# Side-chain swaps in an antibody Fv against a bacterial Smr domain-containing protein

## The starting interface

The starting design was an antibody Fv that lay across the N-terminal loop and adjoining helix of a bacterial Smr domain-containing protein.

Target: MDLHTFAPRDLPDVVRDYLEECVTHGFREVRLIHGRGTGTQRRIVRSVLTGNPLVESFADAPPERGGWGATVVRLREGPHTAHKDR

Starting design: VH: EVQLQESGTELVKPGASVKISCKASGYTSTFDTVHWVKQRPEQGLEWIGYIFFKRGTAKYNEKFKVKATLTADQSSSTAYMQLNSLTSEDSAVYFCKRQLFLIDDFDYWGQGTTLTVSS VL: DIELTQSPSSLSASLGGKVTITCKASQDKESSFGWYQHKPGKGPRLLIHYVSELQPGIPSRFRGSGSGRDYSFSISNLEGGDIATYYCLQEGQINTFGGGTKLEIK

Here is the predicted structure of the unmutated complex.
């Protein structure tokens, strides 16, 4: 999911709501694209991920998938599981 | 299959308001954003703003902040853009673009709404 | 205000050939950069997102590259179906389109 256009004030809600929907739809891994720049969006995203009970782990994306301009999130299993990656 | 249906062509008088709709069908997503884009033949494409559908929170290009109001109706899967105090400069094709983050990675675009403002 | 200077504004090329379109952004900000194809009577179509990532189903003869303020887009092995207007887009706190490039193929 590309987050670049979202206002910083909306970003925490956007990320939380997206993760809830992903778990409900059986996704286990998602990529959040926030960009590199000053790291403002990256910092906000990672703060939300740290506190979110749906998040098993997260890390910078591999270089070919955005590097530190994107975050790969592993989600805990949801009730309607077919494993999916985004 | 995913389909976006915008409201039809509008012919309106200067000073009036119009409300353009963008309805999605062919999927059961509960999470998307809707962007609006203005196209005039000699001026290309201009981004108006987005609405985050689930929360009804909007962000505007400063150029359109007074001109446009974005709203969403979750129950009908319909986004709206109201344009106020219409002038001839508002005559354009207006596109909605929906990102359906749970379906695939595509941007889905409506067919465009042609707005003509004439005296 | 962010501006994108897209060049050229129009382009004529032969079937099987290659074309390159460039965009220069006025600012290097936290942003994503993409390329759209627009044909009359249809909505725009996203080809390339995040500088160089092809959308699903887009053939590899379409390429995007760039960094900072300078971005390029190329089409190799031109086909009749590539006749369109192409736009660059800088996505960030403000989303800005380039002025467009009308491609004709002879």
């Amino acid at each position: 999911m590309d987050l670049h256009t979202f206002a910083p004030r909306d970003l925490p809600d956007v990320v939380r709501d997206y993760l809830e929907e992903c778990v409900t739809h059986g996704f286990r891994e998602v990529r959040l694209i926030h960009g590199r720049g000053t790291g403002t969006q990256r910092r906000i995203v990672r703060s939300v991920l740290t506190g979110n009970p749906l998040v098993e782990s997260f890390a910078d994306a591999p270089p070919e998938r955005g590097g530190w301009g994107a975050t790969v999130v592993r989600l805990r299993e949801g009730p309607h599981t077919a494993h999916k990656d985004r | 299959e995913v389909q976006l249906q915008e409201s039809g062509t509008e012919l309106v008088k200067p000073g009036a308001s119009v409300k353009i709709s963008c309805k999605a069908s062919g999927y059961t997503s509960t999470f998307d954003t809707v962007h609006w884009v203005k196209q005039r033949p000699e001026q290309g494409l201009e981004w108006i703003g987005y609405i985050f559908f689930k929360r009804g929170t909007a962000k505007y290009n400063e150029k359109f902040k007074v001109k446009a109001t974005l709203t969403a109706d979750q129950s009908s899967s319909t986004a709206y853009m109201q344009l106020n105090s219409l002038t001839s400069e508002d005559s354009a094709v207006y596109f909605c673009k929906r990102q359906l983050f749970l379906i695939d990675d595509f941007d889905y675009w409506g067919q465009g709404t042609t707005l003509t403002v004439s005296s | 205000d962010i501006e994108l200077t897209q060049s050229p504004s129009s382009l004529s090329a032969s079937l099987g050939g290659k074309v390159t379109i460039t965009c220069k952004a006025s600012q290097d900000k936290e942003s994503s950069f993409g390329w759209y194809q627009h044909k009359p009577g249809k909505g725009p179509r996203l080809l390339i997102h995040y500088v160089s990532e092809l959308q699903p189903g887009i053939p590899s003869r379409f390429r995007g590259s760039g960094s900072g303020r300078d971005y390029s887009f190329s089409i190799s092995n031109l086909e009749g179906g590539d006749i369109a207007t192409y736009y660059c887009l800088q996505e960030g706190q403000i989303n800005t389109f380039g002025g467009g490039t009308k491609l004709e193929i002879k």

All structures and binding effects here were computed, not measured, and may be mistaken. Numbering is sequential along each chain; antibody residues are marked VH or VL, and the others belong to the target.

VH covered the helix. VH F31 and VH L102 flanked Y18, VH F52 rested on V14 and D17, and VH K54 and VH R55 formed salt bridges along the acidic stripe of D13, D17 and E21. VL mainly held the N-terminal loop, through hydrogen bonds to D2, H4, T5 and F6.

## The N-terminal loop and its neighbors

When VH Y50E was introduced into the starting design, predicted binding held steady. The CDR-H2 tyrosine had packed on T5 and F6 and hydrogen-bonded to D10 and the A7 backbone. Glutamate reached only T5, with a hydrogen bond that may have offset some of the loss. Like every swap that merely tied, it was not kept.

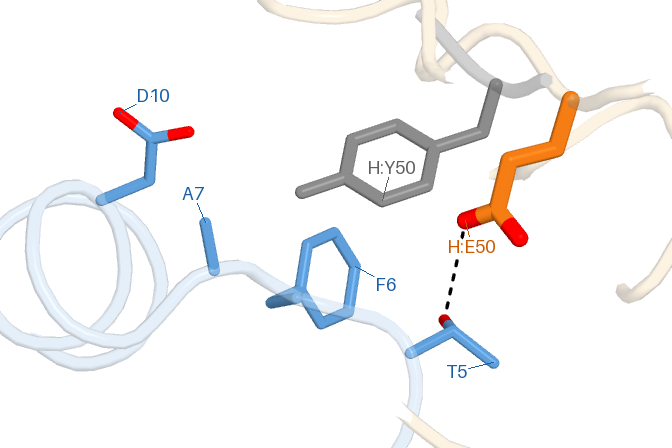
VH Y50E is shown with target T5, F6, A7 and D10, with the old side chain gray, the new one orange and the target's residues blue. These views use one predicted model apiece and draw its polar contacts as dashes; a bond that most other predictions lack is treated as absent in the text.

Taken as a pair, VH L102A + VL Q93G appeared binding-neutral in the model. In CDR-H3, alanine kept E21 but fell short of Y18, C22 and F27. In CDR-L3, glycine gave up P8 and a hydrogen bond to the F6 backbone, bonding backbone to backbone with H4 instead. A new salt bridge from VH K59 to D10 may have compensated.

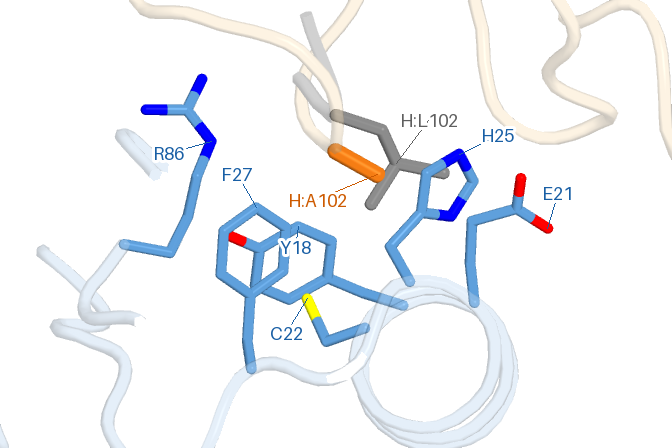
VH L102A is shown with target Y18, E21, C22, H25, F27 and R86.

In silico, the affinity of VH Y50N + VL S32G was on par with the best design so far. Asparagine only grazed T5, while glycine in CDR-L1 lacked the serine hydroxyl that had bonded to D2 and hardly met H4. VH F52 and VL Q93 picked up packing on F6, perhaps taking over from the tyrosine.

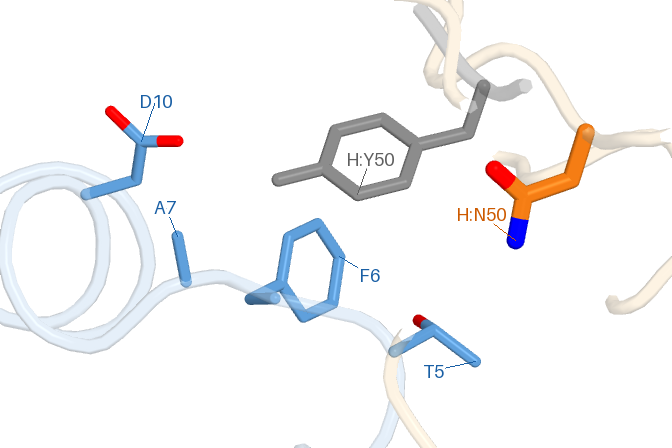
VH Y50N is shown with target T5, F6, A7 and D10.

The VH T30I + VH K59P mutant was expected to bind less tightly than the best design so far, and was dropped. VH position 30 had scarcely reached E21 and now made no lasting contact. VH K59 had packed on A7 and hydrogen-bonded to the T5 backbone, whereas proline merely brushed T5. Proline cannot donate that bond and restricts the backbone, making it the likelier cause, though it was not tested alone.

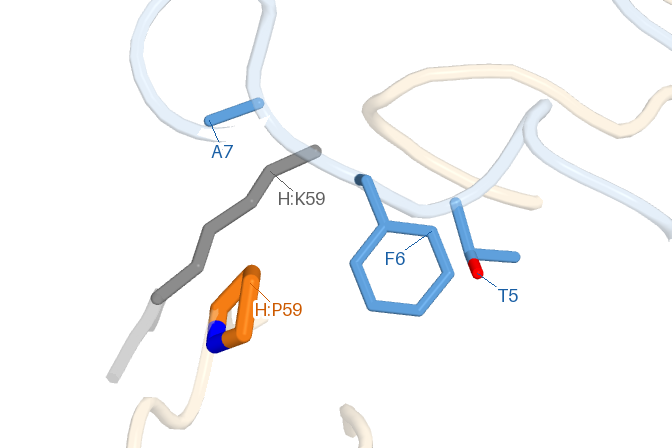
VH K59P is shown with target T5, F6 and A7.

## The heavy-chain loops along the helix

Per the model, binding after VH Y50L + VH L102I moved neither up nor down. The leucine at VH 50 retained only packing on T5. Isoleucine at VH 102 still covered Y18, E21 and C22, and exchanged F27 for H25, so this largely hydrophobic patch seemed to accept either shape.

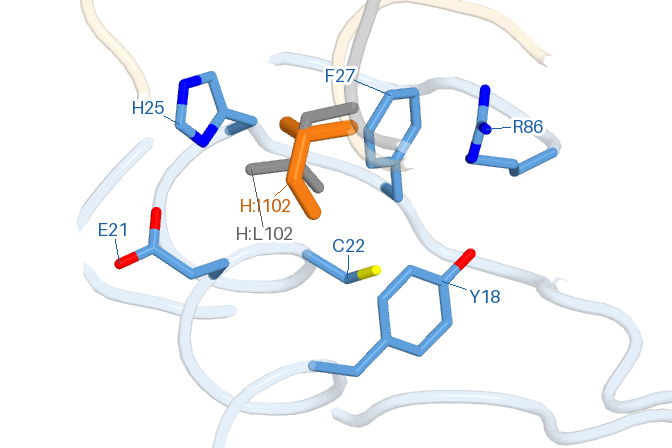
VH L102I is shown with target Y18, E21, C22, H25 and F27, along with R86.

The predicted outcome of VH F52W + VL G92I was a less stable complex, so neither swap was kept. Tryptophan extended the contact from V14 and D17 to F6 and D13. However, isoleucine lost the backbone hydrogen bond that VL G92 had made to T5, and nearby VL Q93 and VL N95 lost their bonds to F6 and T5. A branched side chain may have disturbed CDR-L3, although the tryptophan could also have contributed.

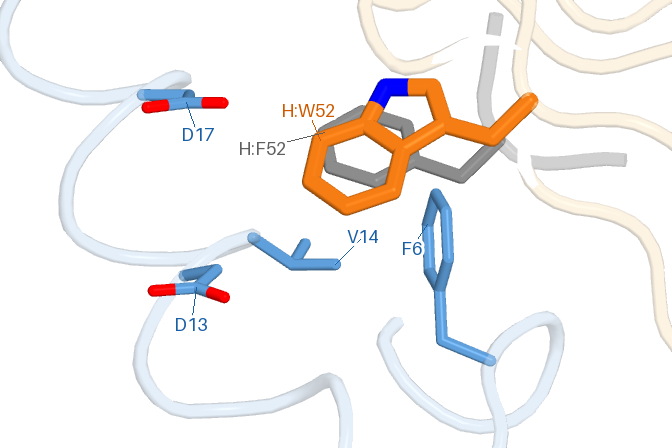
VH F52W is shown with target F6, D13, V14 and D17.

When VH L102V + VL Y50H was introduced into the best design so far, modelled binding stayed level. Valine, though smaller, kept the leucine's contacts and added H25. In CDR-L2, histidine remained on I33 but traded packing on H4 for packing and a hydrogen bond at D2.

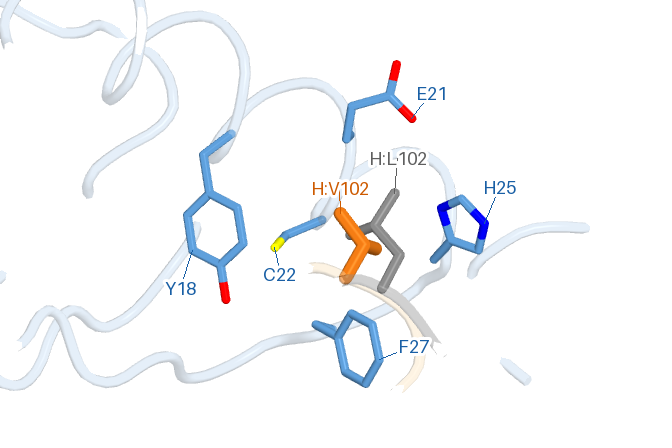
VH L102V is shown with target Y18, E21, C22, H25 and F27.

Taken together, VH T30Y + VH T33N appeared to make no difference to predicted binding. The tyrosine in CDR-H1 found no stable partner, as with isoleucine before it. Asparagine replaced the threonine's packing on F6 with a hydrogen bond to T5, apparently an even exchange.

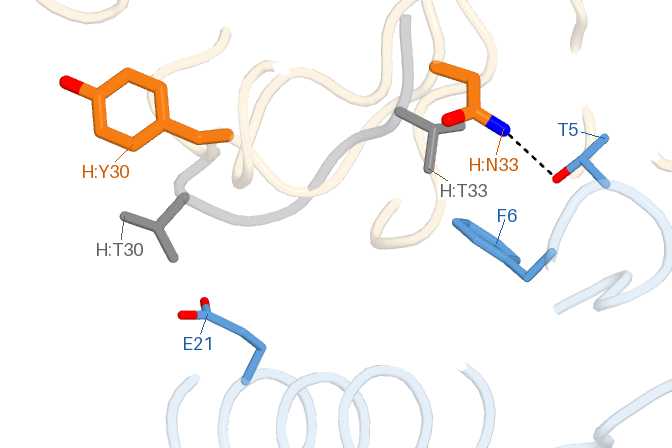
VH T33N and VH T30Y are shown with target T5, F6 and E21.

## The acidic stripe

In silico, the affinity of VH F52K + VH T57D declined relative to the best design so far, and the pair was discarded. Lysine might seem suited to an acidic helix, but it left V14 and D17 for T5 and F6. Aspartate lost the threonine's faint contact with D10. Uncovering V14 and placing a negative charge near D10 were both plausible costs.

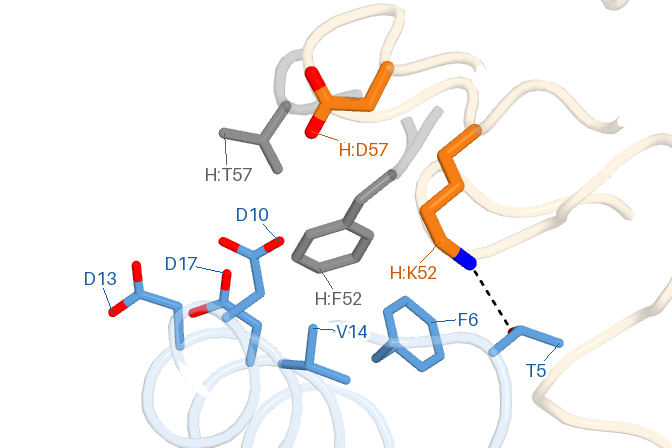
VH F52K and VH T57D are shown with target T5, F6, D10, D13, V14 and D17.

The VH R55P + VL G92A mutant was predicted to bind far more weakly than the best design so far, and was also set aside. No reliable pose emerged, so its contacts could not be read. Proline removed the arginine that had bridged D13 and D17, while alanine replaced the glycine whose backbone had bonded to T5. Either change, or both, could have been responsible.

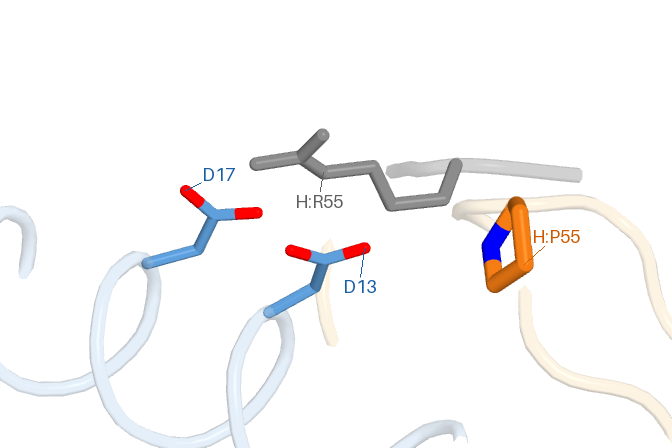
VH R55P is shown with target D13 and D17.

Per the model, binding after VH F31K moved downward, and the phenylalanine stayed. Its ring had packed on M1, D17, Y18 and E21. Lysine formed a salt bridge with D17 but lost the other partners, and the pose shifted. This single swap suggested that complementary charge could not replace nonpolar packing here.

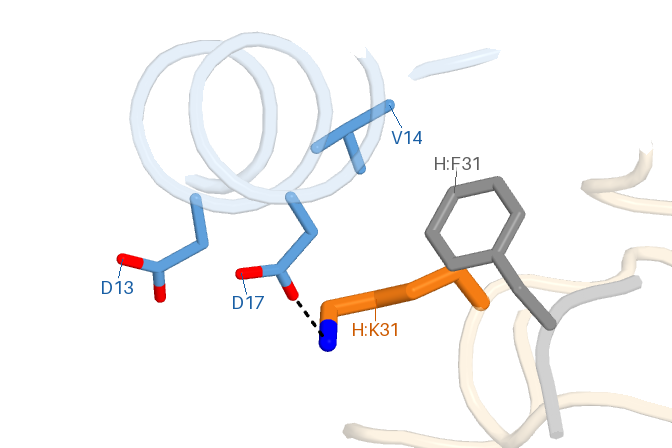
VH F31K is shown with target D13, V14 and D17, with the old binder laid onto the new pose.

## Around target D2 and T5

The computed outcome of VL S32A was a complex of unchanged stability. Alanine still packed on H4 but could not hydrogen-bond to D2. VL Y50 gained a bond to that aspartate, which may explain why the serine hydroxyl was dispensable.

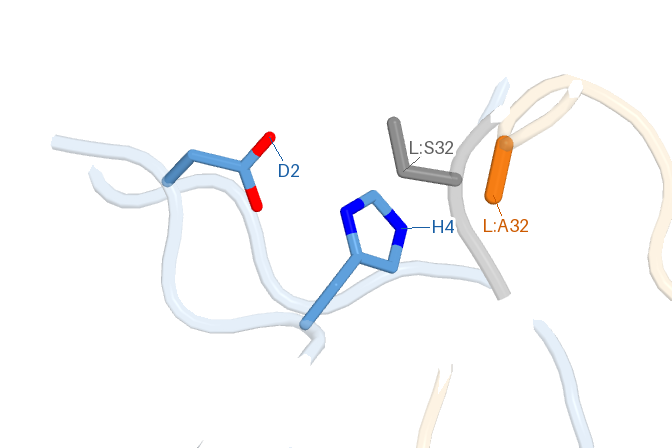
VL S32A is shown with target D2 and H4.

When VH Y50K + VL Y50P was introduced, predicted binding matched the best design so far. Lysine replaced the VH tyrosine's wider contacts with hydrogen bonds to the side chain and backbone of T5. Proline kept I33 but lost H4. Neither aromatic ring seemed essential, and the starting design remained the reference.

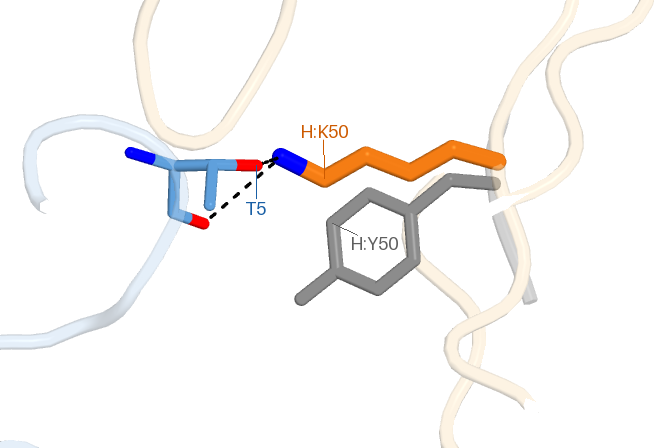
VH Y50K is shown with target T5, with the old binder laid onto the new pose.

## Around target D17 and Y18

Taken on its own, VH F52Y appeared to favor binding in the model, and it became the best design so far. Tyrosine preserved the phenylalanine's packing on V14 and D17 and added a hydrogen bond to D17. The hydroxyl probably supplied the gain, giving the carboxylate a partner without sacrificing the ring.

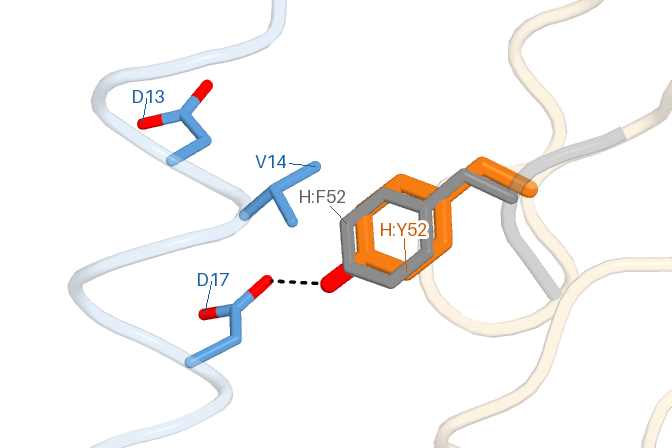
VH F52Y is shown with target D13, V14 and D17.

In silico, adding VH F31V + VH L102I improved affinity over the VH F52Y design, and both swaps were carried forward. Valine lost M1 but, unlike the earlier lysine, stayed on Y18 and E21 as well as D17. Isoleucine again exchanged F27 for H25, and a backbone hydrogen bond to R86 disappeared. VH Y27 gained a hydrogen bond to H25. The smaller residue at VH 31 may have let the loops settle better, but VH L102I had earlier been part of a neutral pair, and neither swap could be credited alone.

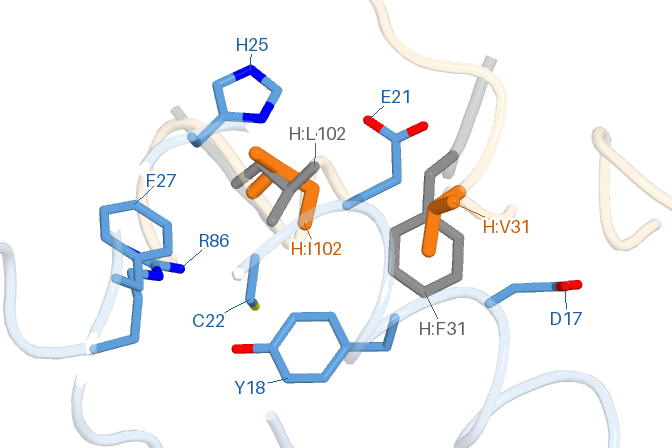
VH L102I and VH F31V are shown with target D17, Y18, E21, C22, H25, F27 and R86.

The VH T57I + VH F101H mutant was expected to bind more tightly than the best design so far, and replaced it. Isoleucine packed on D10, which threonine had only skimmed. Histidine kept the phenylalanine's packing on M1, F6 and Y18, though a backbone bond to R86 was lost. Elsewhere, VH Y52 gained F6, VH D105 reached M1 and VH R55 regained its salt bridge with D13, while VH V31 left Y18. Closer packing may have helped, but the two swaps were not separated.

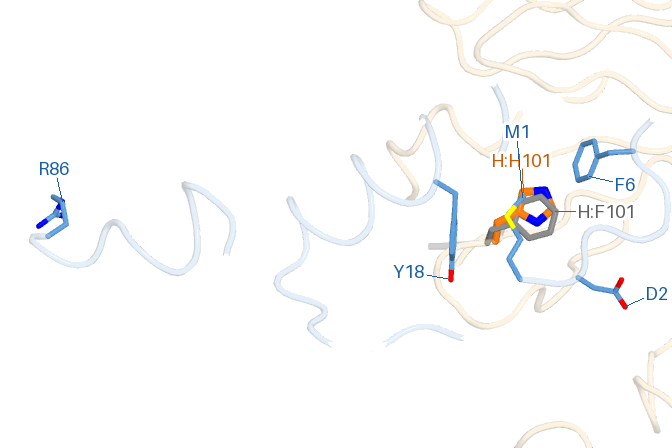
VH F101H is shown with target M1, D2, F6, Y18 and R86.

## What this target wants

The best design overall carried VH F31V + F52Y + T57I + F101H + L102I, with VL unchanged. It had a confidently modelled interface and was predicted to bind far better than the start.

Final design: VH: EVQLQESGTELVKPGASVKISCKASGYTSTVDTVHWVKQRPEQGLEWIGYIYFKRGIAKYNEKFKVKATLTADQSSSTAYMQLNSLTSEDSAVYFCKRQLHIIDDFDYWGQGTTLTVSS VL: DIELTQSPSSLSASLGGKVTITCKASQDKESSFGWYQHKPGKGPRLLIHYVSELQPGIPSRFRGSGSGRDYSFSISNLEGGDIATYYCLQEGQINTFGGGTKLEIK

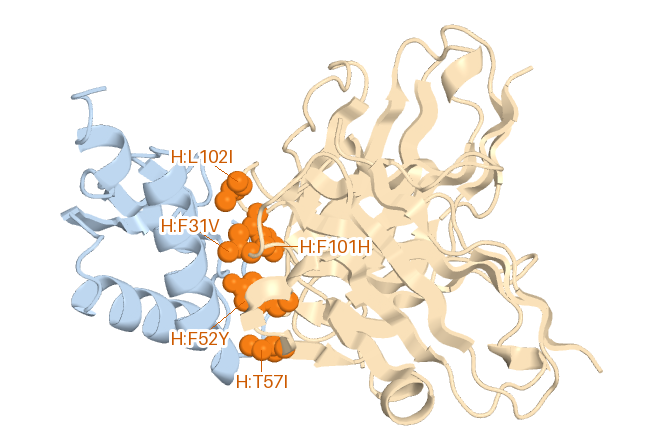
The whole final complex is shown with the target pale blue, the binder pale orange and the side chains that differ from the start as orange spheres.

The predictions favored a binder that combines packing with polar contacts along the helix. The clearest preference was for tyrosine at VH 52, covering V14 while hydrogen-bonding to D17. The best combination also had a small nonpolar residue at VH 31, a branched hydrophobic one at VH 57 against D10, a histidine ring at VH 101 against M1, F6 and Y18, and an aliphatic side chain at VH 102 over Y18 and C22.

They also favored retaining VH R55 opposite D13 and D17, and VH K59 and VL G92 against T5, although the evidence came only from paired swaps. VH 50, VL 32 and VL 50 tolerated varied side chains without predicted gain. The changes to avoid were lysine at VH 31 and, less certainly, lysine at VH 52, aspartate at VH 57, proline at VH 55 or 59, and anything larger than glycine at VL 92.